The starting design is a 72-residue minibinder that lays two helices against a mostly helical face of its target, a DUF86 domain-containing protein from Propionibacteriales. All structures and binding outcomes here are predictions, with no experiment behind them.

Target: MRRPEYLYVHEMRAAAARIVDIVGASDLQEPERERDRVDALLWNYTVLGEAAASLSQEFREQHAGIVWRRPIGLRNRIVHGYWSIDTEILIVTAKNDLPGLLEQLDELLICLEQDP

Starting binder: SSEEEQEEYRKLFEELRREMREKLYEALEAGDFAGYAELREKRQVAFSLFFKLNRKGYSAEEIYEIIKPLIQ

Backbone model:
């Protein structure tokens, strides 16, 4: 099943999972690795939000249990001013919000695979 | 100025993202799933490097010259 919604939701899930992995693999003893970590976070949050923005408003309304505006809003902040993004926001979002989002995306992918 | 430099980085970031989206879309339309996966990996490497070069003080022109070959 290769519907556009499936592709975008799958990309969201992949990006969100990568963000959680990056935050969970913190190397506090290696400052240069911490900076590389932030670079990777910025990019994966961009992917997450752009995939969410690619879904139609109708699709997002059909699945309003997901707070679509949050990943889209964070992406907008990054693409317009990544040099000023507070890295604590990236880390806190990954720890507090993304595990729940991942569960929702997994359920949605199952739904999309069953519904042609 | 600083605002002018920030605008240059923003425009470059948008341009490179648009170019990569077009390549990914073309691969997908062609059914080239292996090429699509390869392009996604190139995208990950290139844009992580984009942020690193920007953080290290490279100019937008310098970043363009380094990144453009990686995403072609």
């Amino acid at each position: 099943m290769r519907r556009p919604e499936y592709l975008y939701v799958h990309e969201m899930r992949a990006a969100a999972a990568r963000i959680v992995d990056i935050v969970g693999a913190s190397d506090l003893q290696e400052p240069e690795r911490e900076r590389d970590r932030v670079d990777a976070l910025l990019w994966n949050y961009t992917v997450l939000g752009e995939a969410a923005a690619s879904l139609s408003q109708e699709f997002r309304e059909q699945h309003a249990g997901i707070v679509w505006r949050r990943p889209i809003g964070l992406r907008n902040r990054i693409v317009h001013g990544y040099w000023s993004i507070d890295t604590e926001i990236l880390i806190v979002t990954a720890k507090n919000d993304l595990p729940g989002l991942l569960e929702q995306l997994d359920e949605l992918l199952i739904c999309l695979e069953q519904d042609p | 100025s600083s605002e002018e430099e920030q605008e240059e980085y923003r425009k470059l970031f948008e341009e490179l993202r648009r170019e990569m989206r077009e390549k990914l879309y073309e691969a997908l339309e062609a059914g080239d799933f292996a090429g699509y996966a390869e392009l996604r990996e190139k995208r990950q490497v290139a844009f992580s490097l984009f942020f690193k070069l920007n953080r290290k003080g490279y100019s937008a022109e310098e970043i363009y010259e380094i990144i453009k070959p990686l995403i072609q």

In the middle of the interface, binder F13, F47, F50 and F51 gather around target W43 and Y82, while binder Q6 and R10 rest on target W83 and H80, respectively. Salt bridges flank this aromatic patch: binder R17 and R21 pair with target E50, binder R40 and R43 with target E11, and binder K52, R55 and K56 with the target's acidic cluster of E32, D36 and D39. Each round edits the best design so far, called the parent.

## Round 1: S48Y

With S48Y in place, the binder is predicted to fall far short of the parent. The serine on helix 2 only grazes target D39 and A40, and with tyrosine there the complex cannot be modelled reliably. A ring probably needs more room than this spot offers.

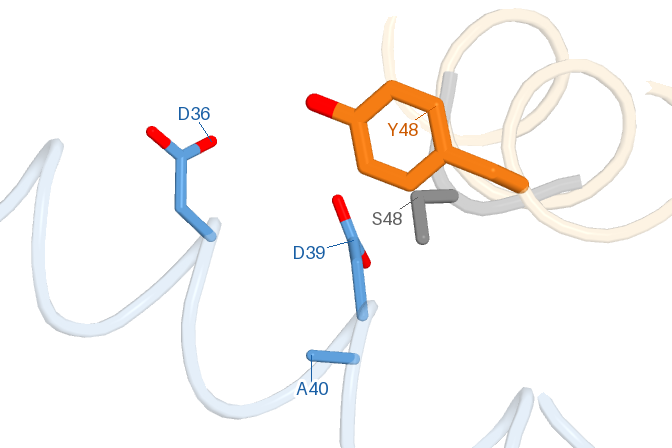
S48Y beside target D36, D39 and A40, with the old side chain gray, the new one orange and target residues blue. Dashes in these pictures mark polar contacts in a single prediction; the discussion ignores those that don't recur across predictions.

## Round 2: K56Q

Carrying K56Q, the binder is expected to bind much as the parent does. The helix 2 lysine forms a salt bridge with target E32, whereas glutamine finds no lasting partner. That bridge seems dispensable, but removing it gains nothing, so the parent stays.

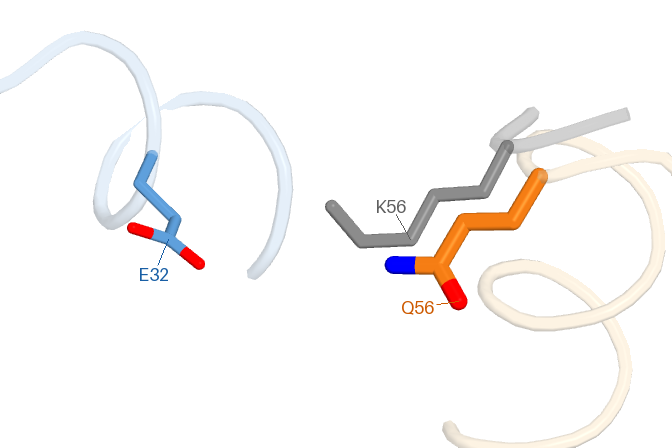
K56Q with target E32.

## Round 3: R21W+K52N

For R21W+K52N, predicted binding moves downward. On helix 1, tryptophan trades the salt bridge to target E50 for packing against target Y8, E11, V47, E50 and A51. On helix 2, asparagine gives up the bridge to target D36. The added surface apparently fails to repay the lost charge pairing, though either edit could be responsible, and neither is kept.

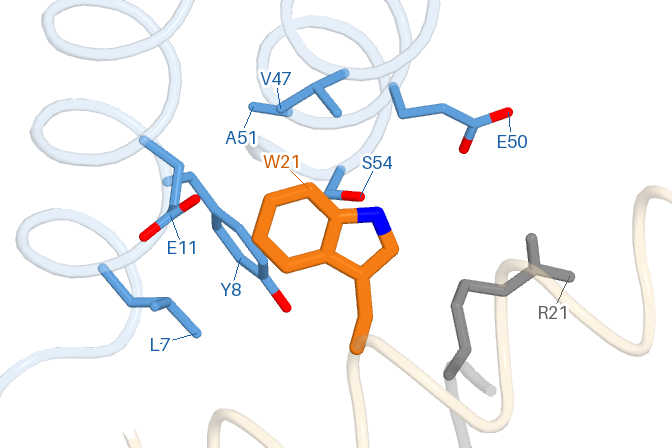
R21W among target Y8, E11, V47, E50 and A51.

## Round 4: F51I

The F51I substitution sharply reduces predicted affinity. The phenylalanine reaches from helix 2 into a pocket lined by target D39, L42, W43 and Y82; with isoleucine, the binder has no convincing placement. Hydrophobicity alone seems insufficient, as a shorter, branched side chain is unlikely to fill the space of a flat ring.

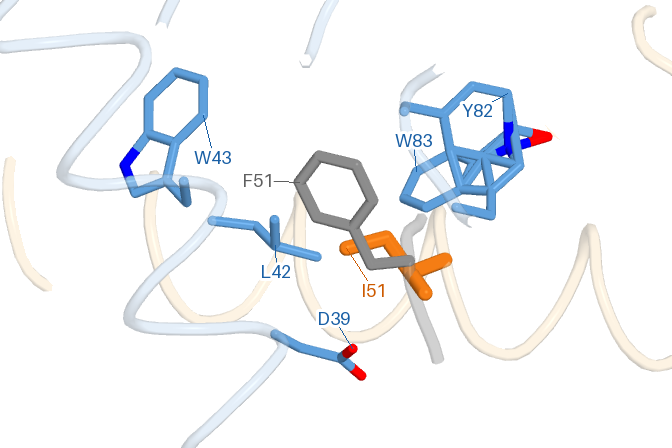
F51I with target D39, L42, W43 and Y82.

## Round 5: R10E+F13M

For the R10E+F13M variant, the modelled interface binds worse. Both sites lie on helix 1. Glutamate hydrogen-bonds to target H80, where arginine packed, but methionine holds none of the phenylalanine's contacts with target W43, V79 and Y82. Losing that ring is a plausible cause, although the charge reversal may also cost something.

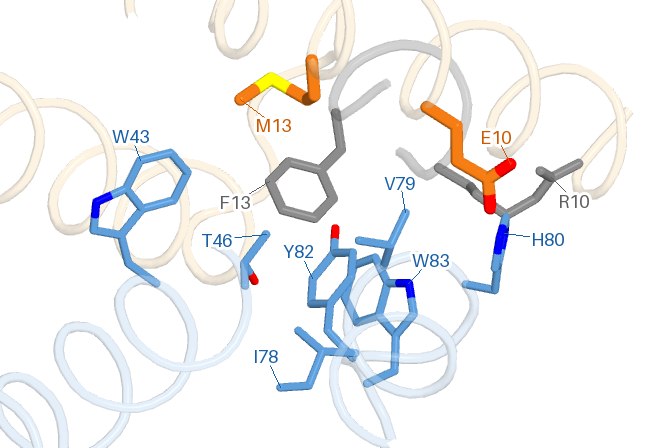
R10E+F13M near target W43, V79, H80 and Y82.

## Round 6: Q6K

Judged against the parent, Q6K confers greatly improved predicted binding. Near the start of helix 1, lysine lies against target W83 just as glutamine did, so the contacts do not explain the gain. A positive charge may suit the indole ring or this generally acidic face, but that is conjecture. The Q6K design becomes the parent.

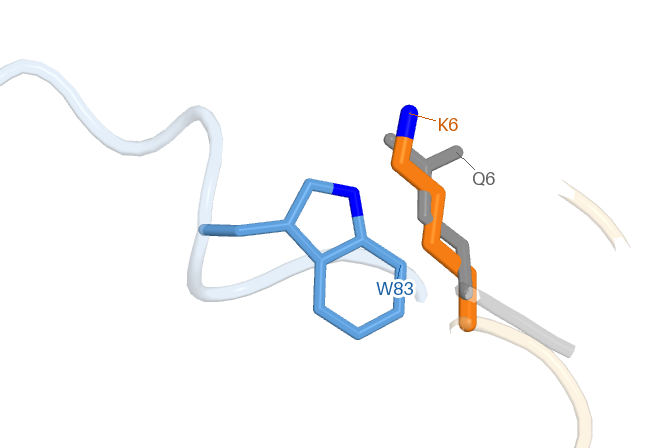
Q6K beside target W83.

## Round 7: R40H+F50A

With R40H+F50A in place, the binder is predicted to underperform the parent badly. In the parent's helix 2, R40 bridges to target E11 and F50 leans on target Y82. The variant yields no trustworthy docking. Histidine is shorter than arginine and mostly neutral, and alanine has no ring, so two separate supports may be going at once.

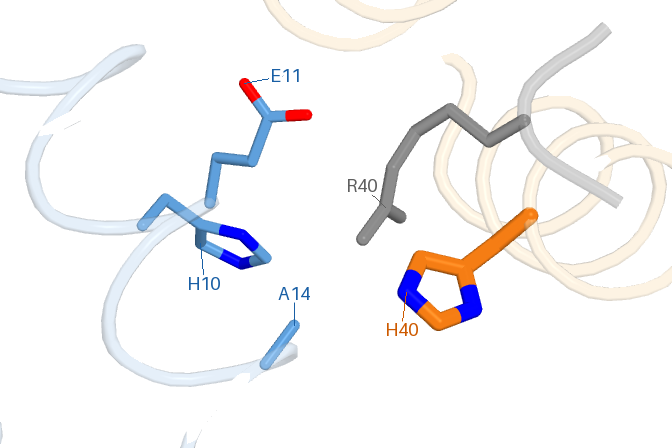
R40H near target H10, E11 and A14.

## Round 8: Y9F+R55H

Carrying Y9F+R55H, the design is expected to be a much weaker binder. Position 9 on helix 1 only brushes the target with either ring. Binder R55, however, forms salt bridges with target E32, D36 and D39, and histidine manages just a hydrogen bond to D39. Losing that long, charged side chain looks the likelier cause.

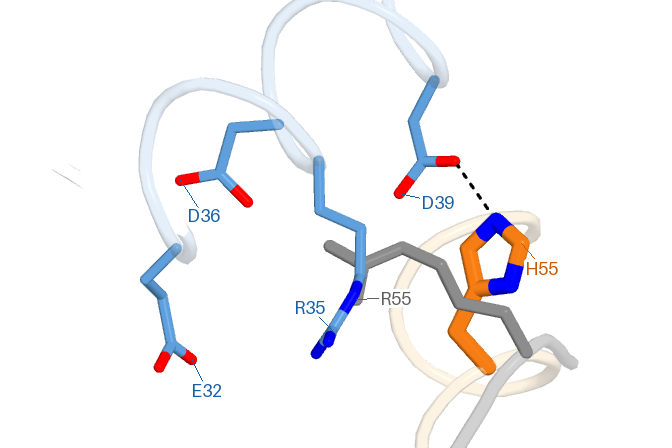
R55H with target E32, R35, D36 and D39.

## Round 9: F51Y

F51Y sends predicted binding steeply downward. Tyrosine keeps the phenylalanine's pocket contacts, touches target I78 and hydrogen-bonds to target T46. Elsewhere, despite some new contacts, binder F13 leaves target W43, and binder R10 loses target W83 and its bond to the H80 backbone. Accommodating the hydroxyl may push helix 1 out of position.

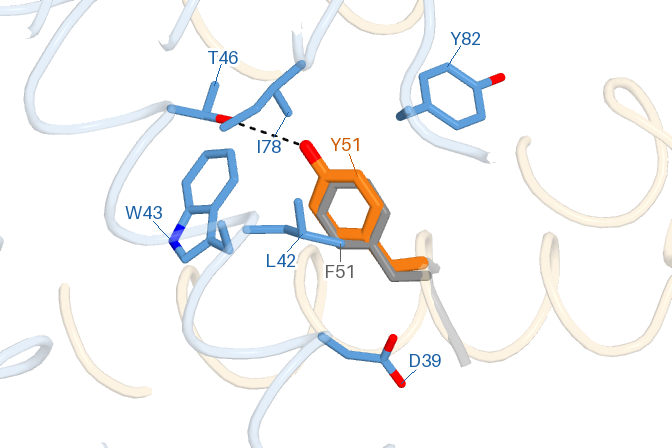
F51Y among target L42, W43, T46, I78 and Y82.

## Round 10: S1M+N54H

The S1M+N54H pair enhances predicted affinity. At the binder's N-terminus, methionine reaches target W83, where serine had no stable contact. On helix 2, histidine preserves the asparagine's hydrogen bond and packing with target Y82 and also meets W83. Fuller coverage of that loop tryptophan probably helps, though the credit cannot be divided. Both edits join Q6K in the parent.

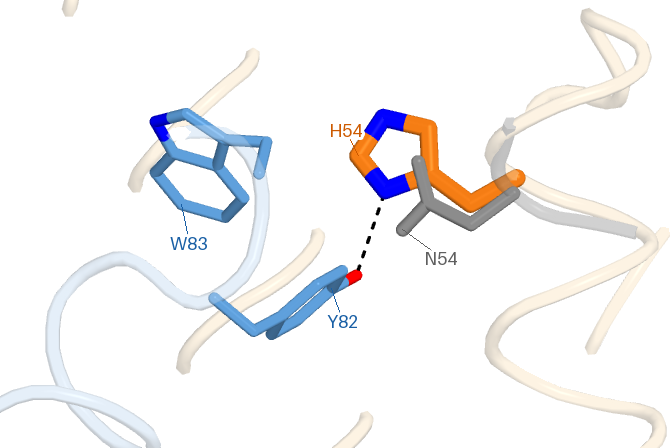
N54H beside target Y82 and W83.

## Round 11: R10Q+R43Q

For the R10Q+R43Q variant, the interface is computed to bind worse. Binder Q10 reproduces the arginine's contacts with target H80 and W83, including the backbone hydrogen bond. On helix 2, Q43 loses the salt bridge to target E11 and hardly reaches target W43. This points toward position 43, although contacts also shift along helix 1.

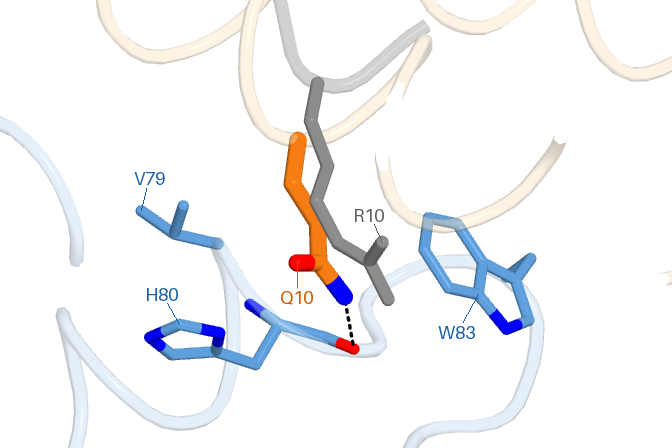
R10Q with target V79, H80 and W83.

## Round 12: F50K+F51L

Judged against the parent, F50K+F51L confers greatly diminished predicted binding. Lysine lets go of target Y82, and leucine retains target D39 and Y82 but misses L42 and W43. Binder F13 also comes away from target W43 and V79. Removing two neighbouring rings seems to loosen the whole aromatic core.

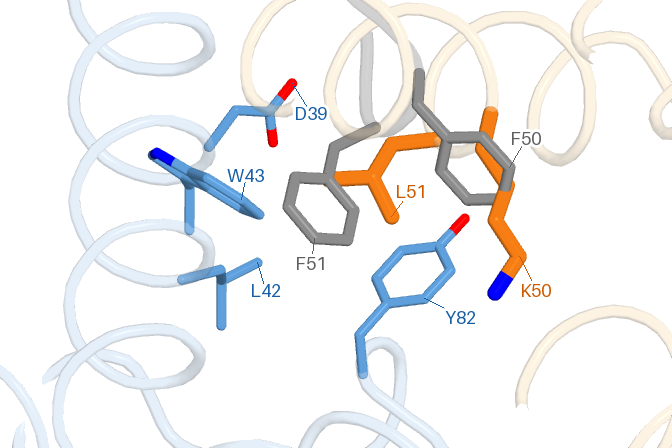
F50K+F51L near target D39, L42, W43 and Y82.

## Round 13: R17Q+R55A

With R17Q+R55A in place, modelled binding falls far below the parent's. On helix 1, glutamine replaces the salt bridge to target E50 with hydrogen bonds to E50 and the target's T46 backbone. Alanine abandons target E32, D36 and D39 altogether. Each binder arginine sat near a target arginine, R75 or R35, but any relief from repulsion appears outweighed by the lost bridges.

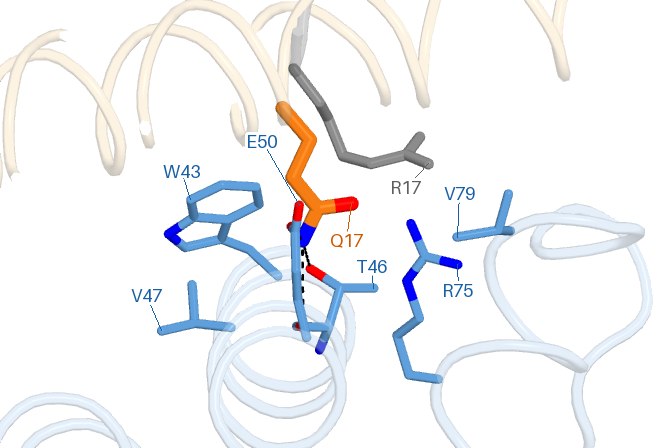
R17Q among target W43, T46, E50 and R75.

## Round 14: L28V+H54W

Carrying L28V+H54W, the binder is predicted to be far weaker than the parent. Valine on helix 1 still touches target L7, and tryptophan still lies against target Y82 and W83, but the histidine's hydrogen bond to Y82 is gone. That loss or the extra bulk may be responsible, though a cost from the shorter valine cannot be excluded.

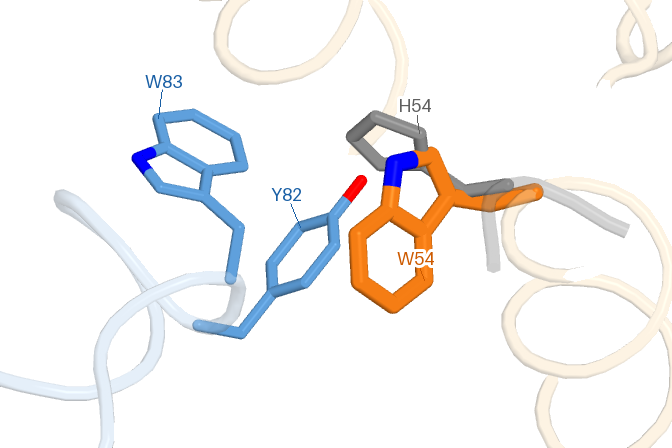
H54W with target Y82 and W83.

## Round 15: R40K+F51Y

For R40K+F51Y, the predicted direction is sharply downward. The parent's R40 pairs with target E11 and its F51 fills the pocket beside target W43, but the variant's placement is too uncertain to read contacts from. F51Y was damaging alone in an earlier parent, so this says little about lysine at position 40.

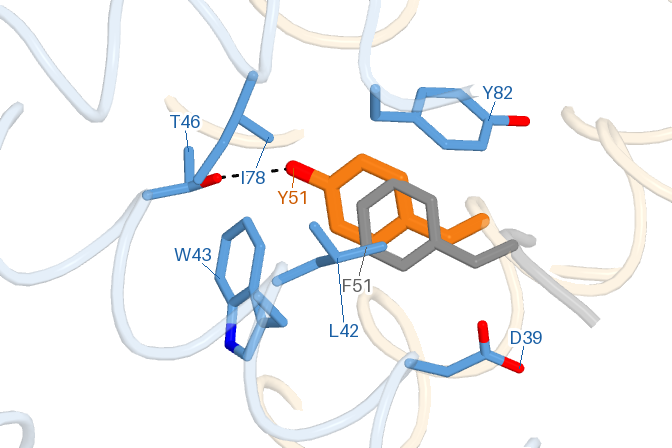
F51Y with target D39, L42, W43, T46 and Y82.

## Round 16: K6F+F47L

The K6F+F47L pair greatly reduces expected affinity. In the parent, K6 rests on target W83 and F47, on helix 2, rests on target W43; after the edits, no dependable binding arrangement emerges. Position 6 has already proved sensitive, which makes losing the lysine a reasonable suspect, but the two effects are not separated.

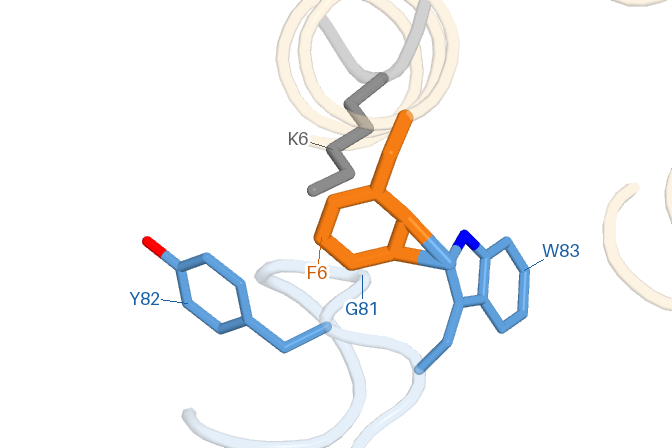
K6F near target G81, Y82 and W83.

## Round 17: H54A

For the H54A variant, the modelled interface binds much worse. Alanine still touches target Y82 but loses both the hydrogen bond to it and the contact with target W83, and binder F13 slips off Y82 too. This single edit shows that the histidine matters, probably by combining a polar bond with ring packing.

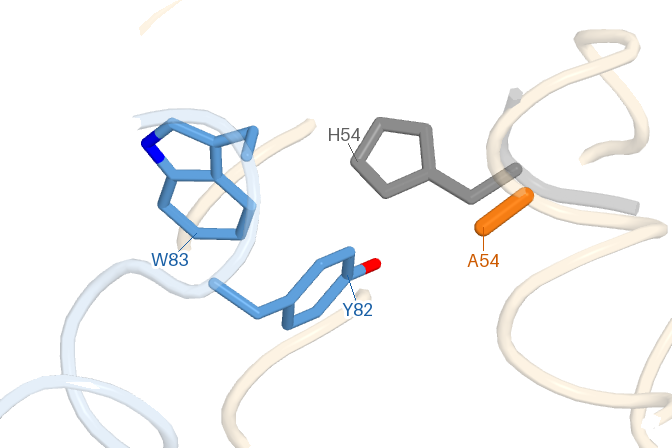
H54A beside target Y82 and W83.

## Round 18: R43M+Q44L

Judged against the parent, R43M+Q44L leaves predicted binding much diminished. On helix 2, methionine stays against target W43 but cannot bridge to target E11, while leucine settles onto target A40 and W43, which glutamine only skimmed. Binder R55 also loses its bridge to target D36. As in round 11, neutralizing position 43 accompanies a decline, suggesting that its charge matters.

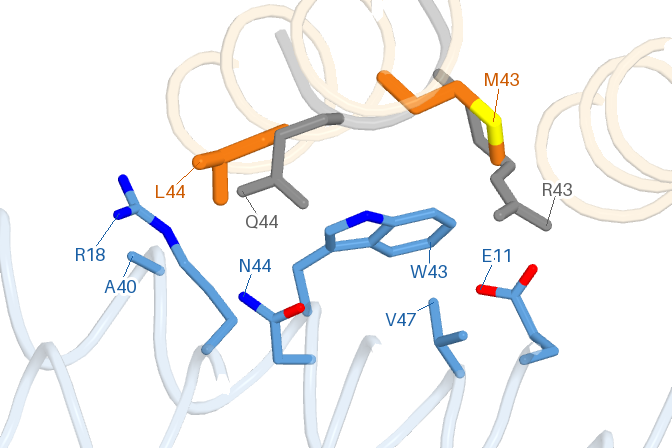
R43M+Q44L among target E11, A40, W43 and N44.

## Round 19: R10N+F47A

With R10N+F47A in place, the binder is predicted to roughly match the parent. Asparagine stays against target H80 and W83 without the backbone hydrogen bond, and alanine still touches target W43. Binder F51 loses target W43 and binder R55 its bridge to target D36, while new contacts with target H10 and T46 may compensate. Neither large side chain seems essential in this combination, but the parent is retained.

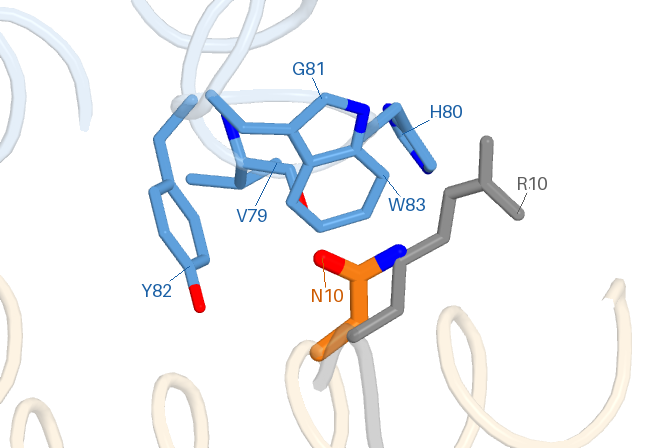
R10N near target V79, H80 and W83.

## The final design

The best design carries S1M+Q6K+N54H. It has a confidently modelled interface and is predicted to bind far better than the starting design.

Final binder: MSEEEKEEYRKLFEELRREMREKLYEALEAGDFAGYAELREKRQVAFSLFFKLHRKGYSAEEIYEIIKPLIQ

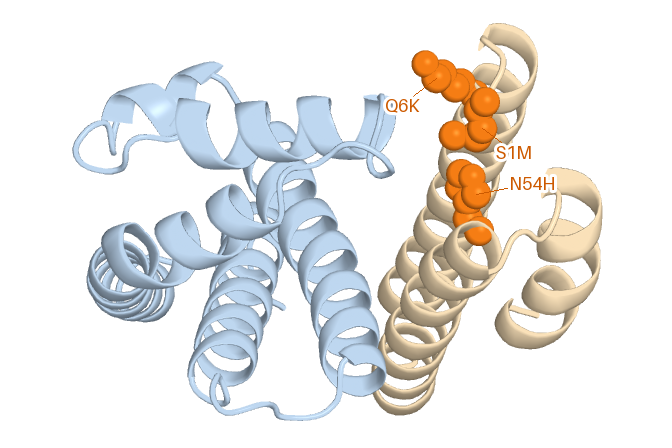
The final complex, with the target pale blue, the binder pale orange and the side chains changed by S1M+Q6K+N54H as orange spheres.

## What this target wants

The predictions favor a closely fitted aromatic core around target W43 and Y82. Binder position 51 wants phenylalanine, since both isoleucine and tyrosine do much worse as single edits. Binder F13 and F50 also look worth keeping, though that evidence comes from paired edits, and F47 seems more negotiable. At the target's Y82 and W83 loop, the preferred binder residues are lysine at 6 and histidine at 54, with methionine at 1 a possible contributor.

Around the core, the predictions favor long, positive side chains facing the target's acids: binder R55 at E32, D36 and D39, binder R40 and R43 at E11, and binder R17 and R21 at E50. These too are inferred from paired edits, while binder K56 can lose its charge at no evident cost. Avoid a bulky ring at binder position 48, and be wary of exchanging those arginines' salt bridges for packing or neutral hydrogen bonds, because on this surface new contacts often come with weaker predicted binding.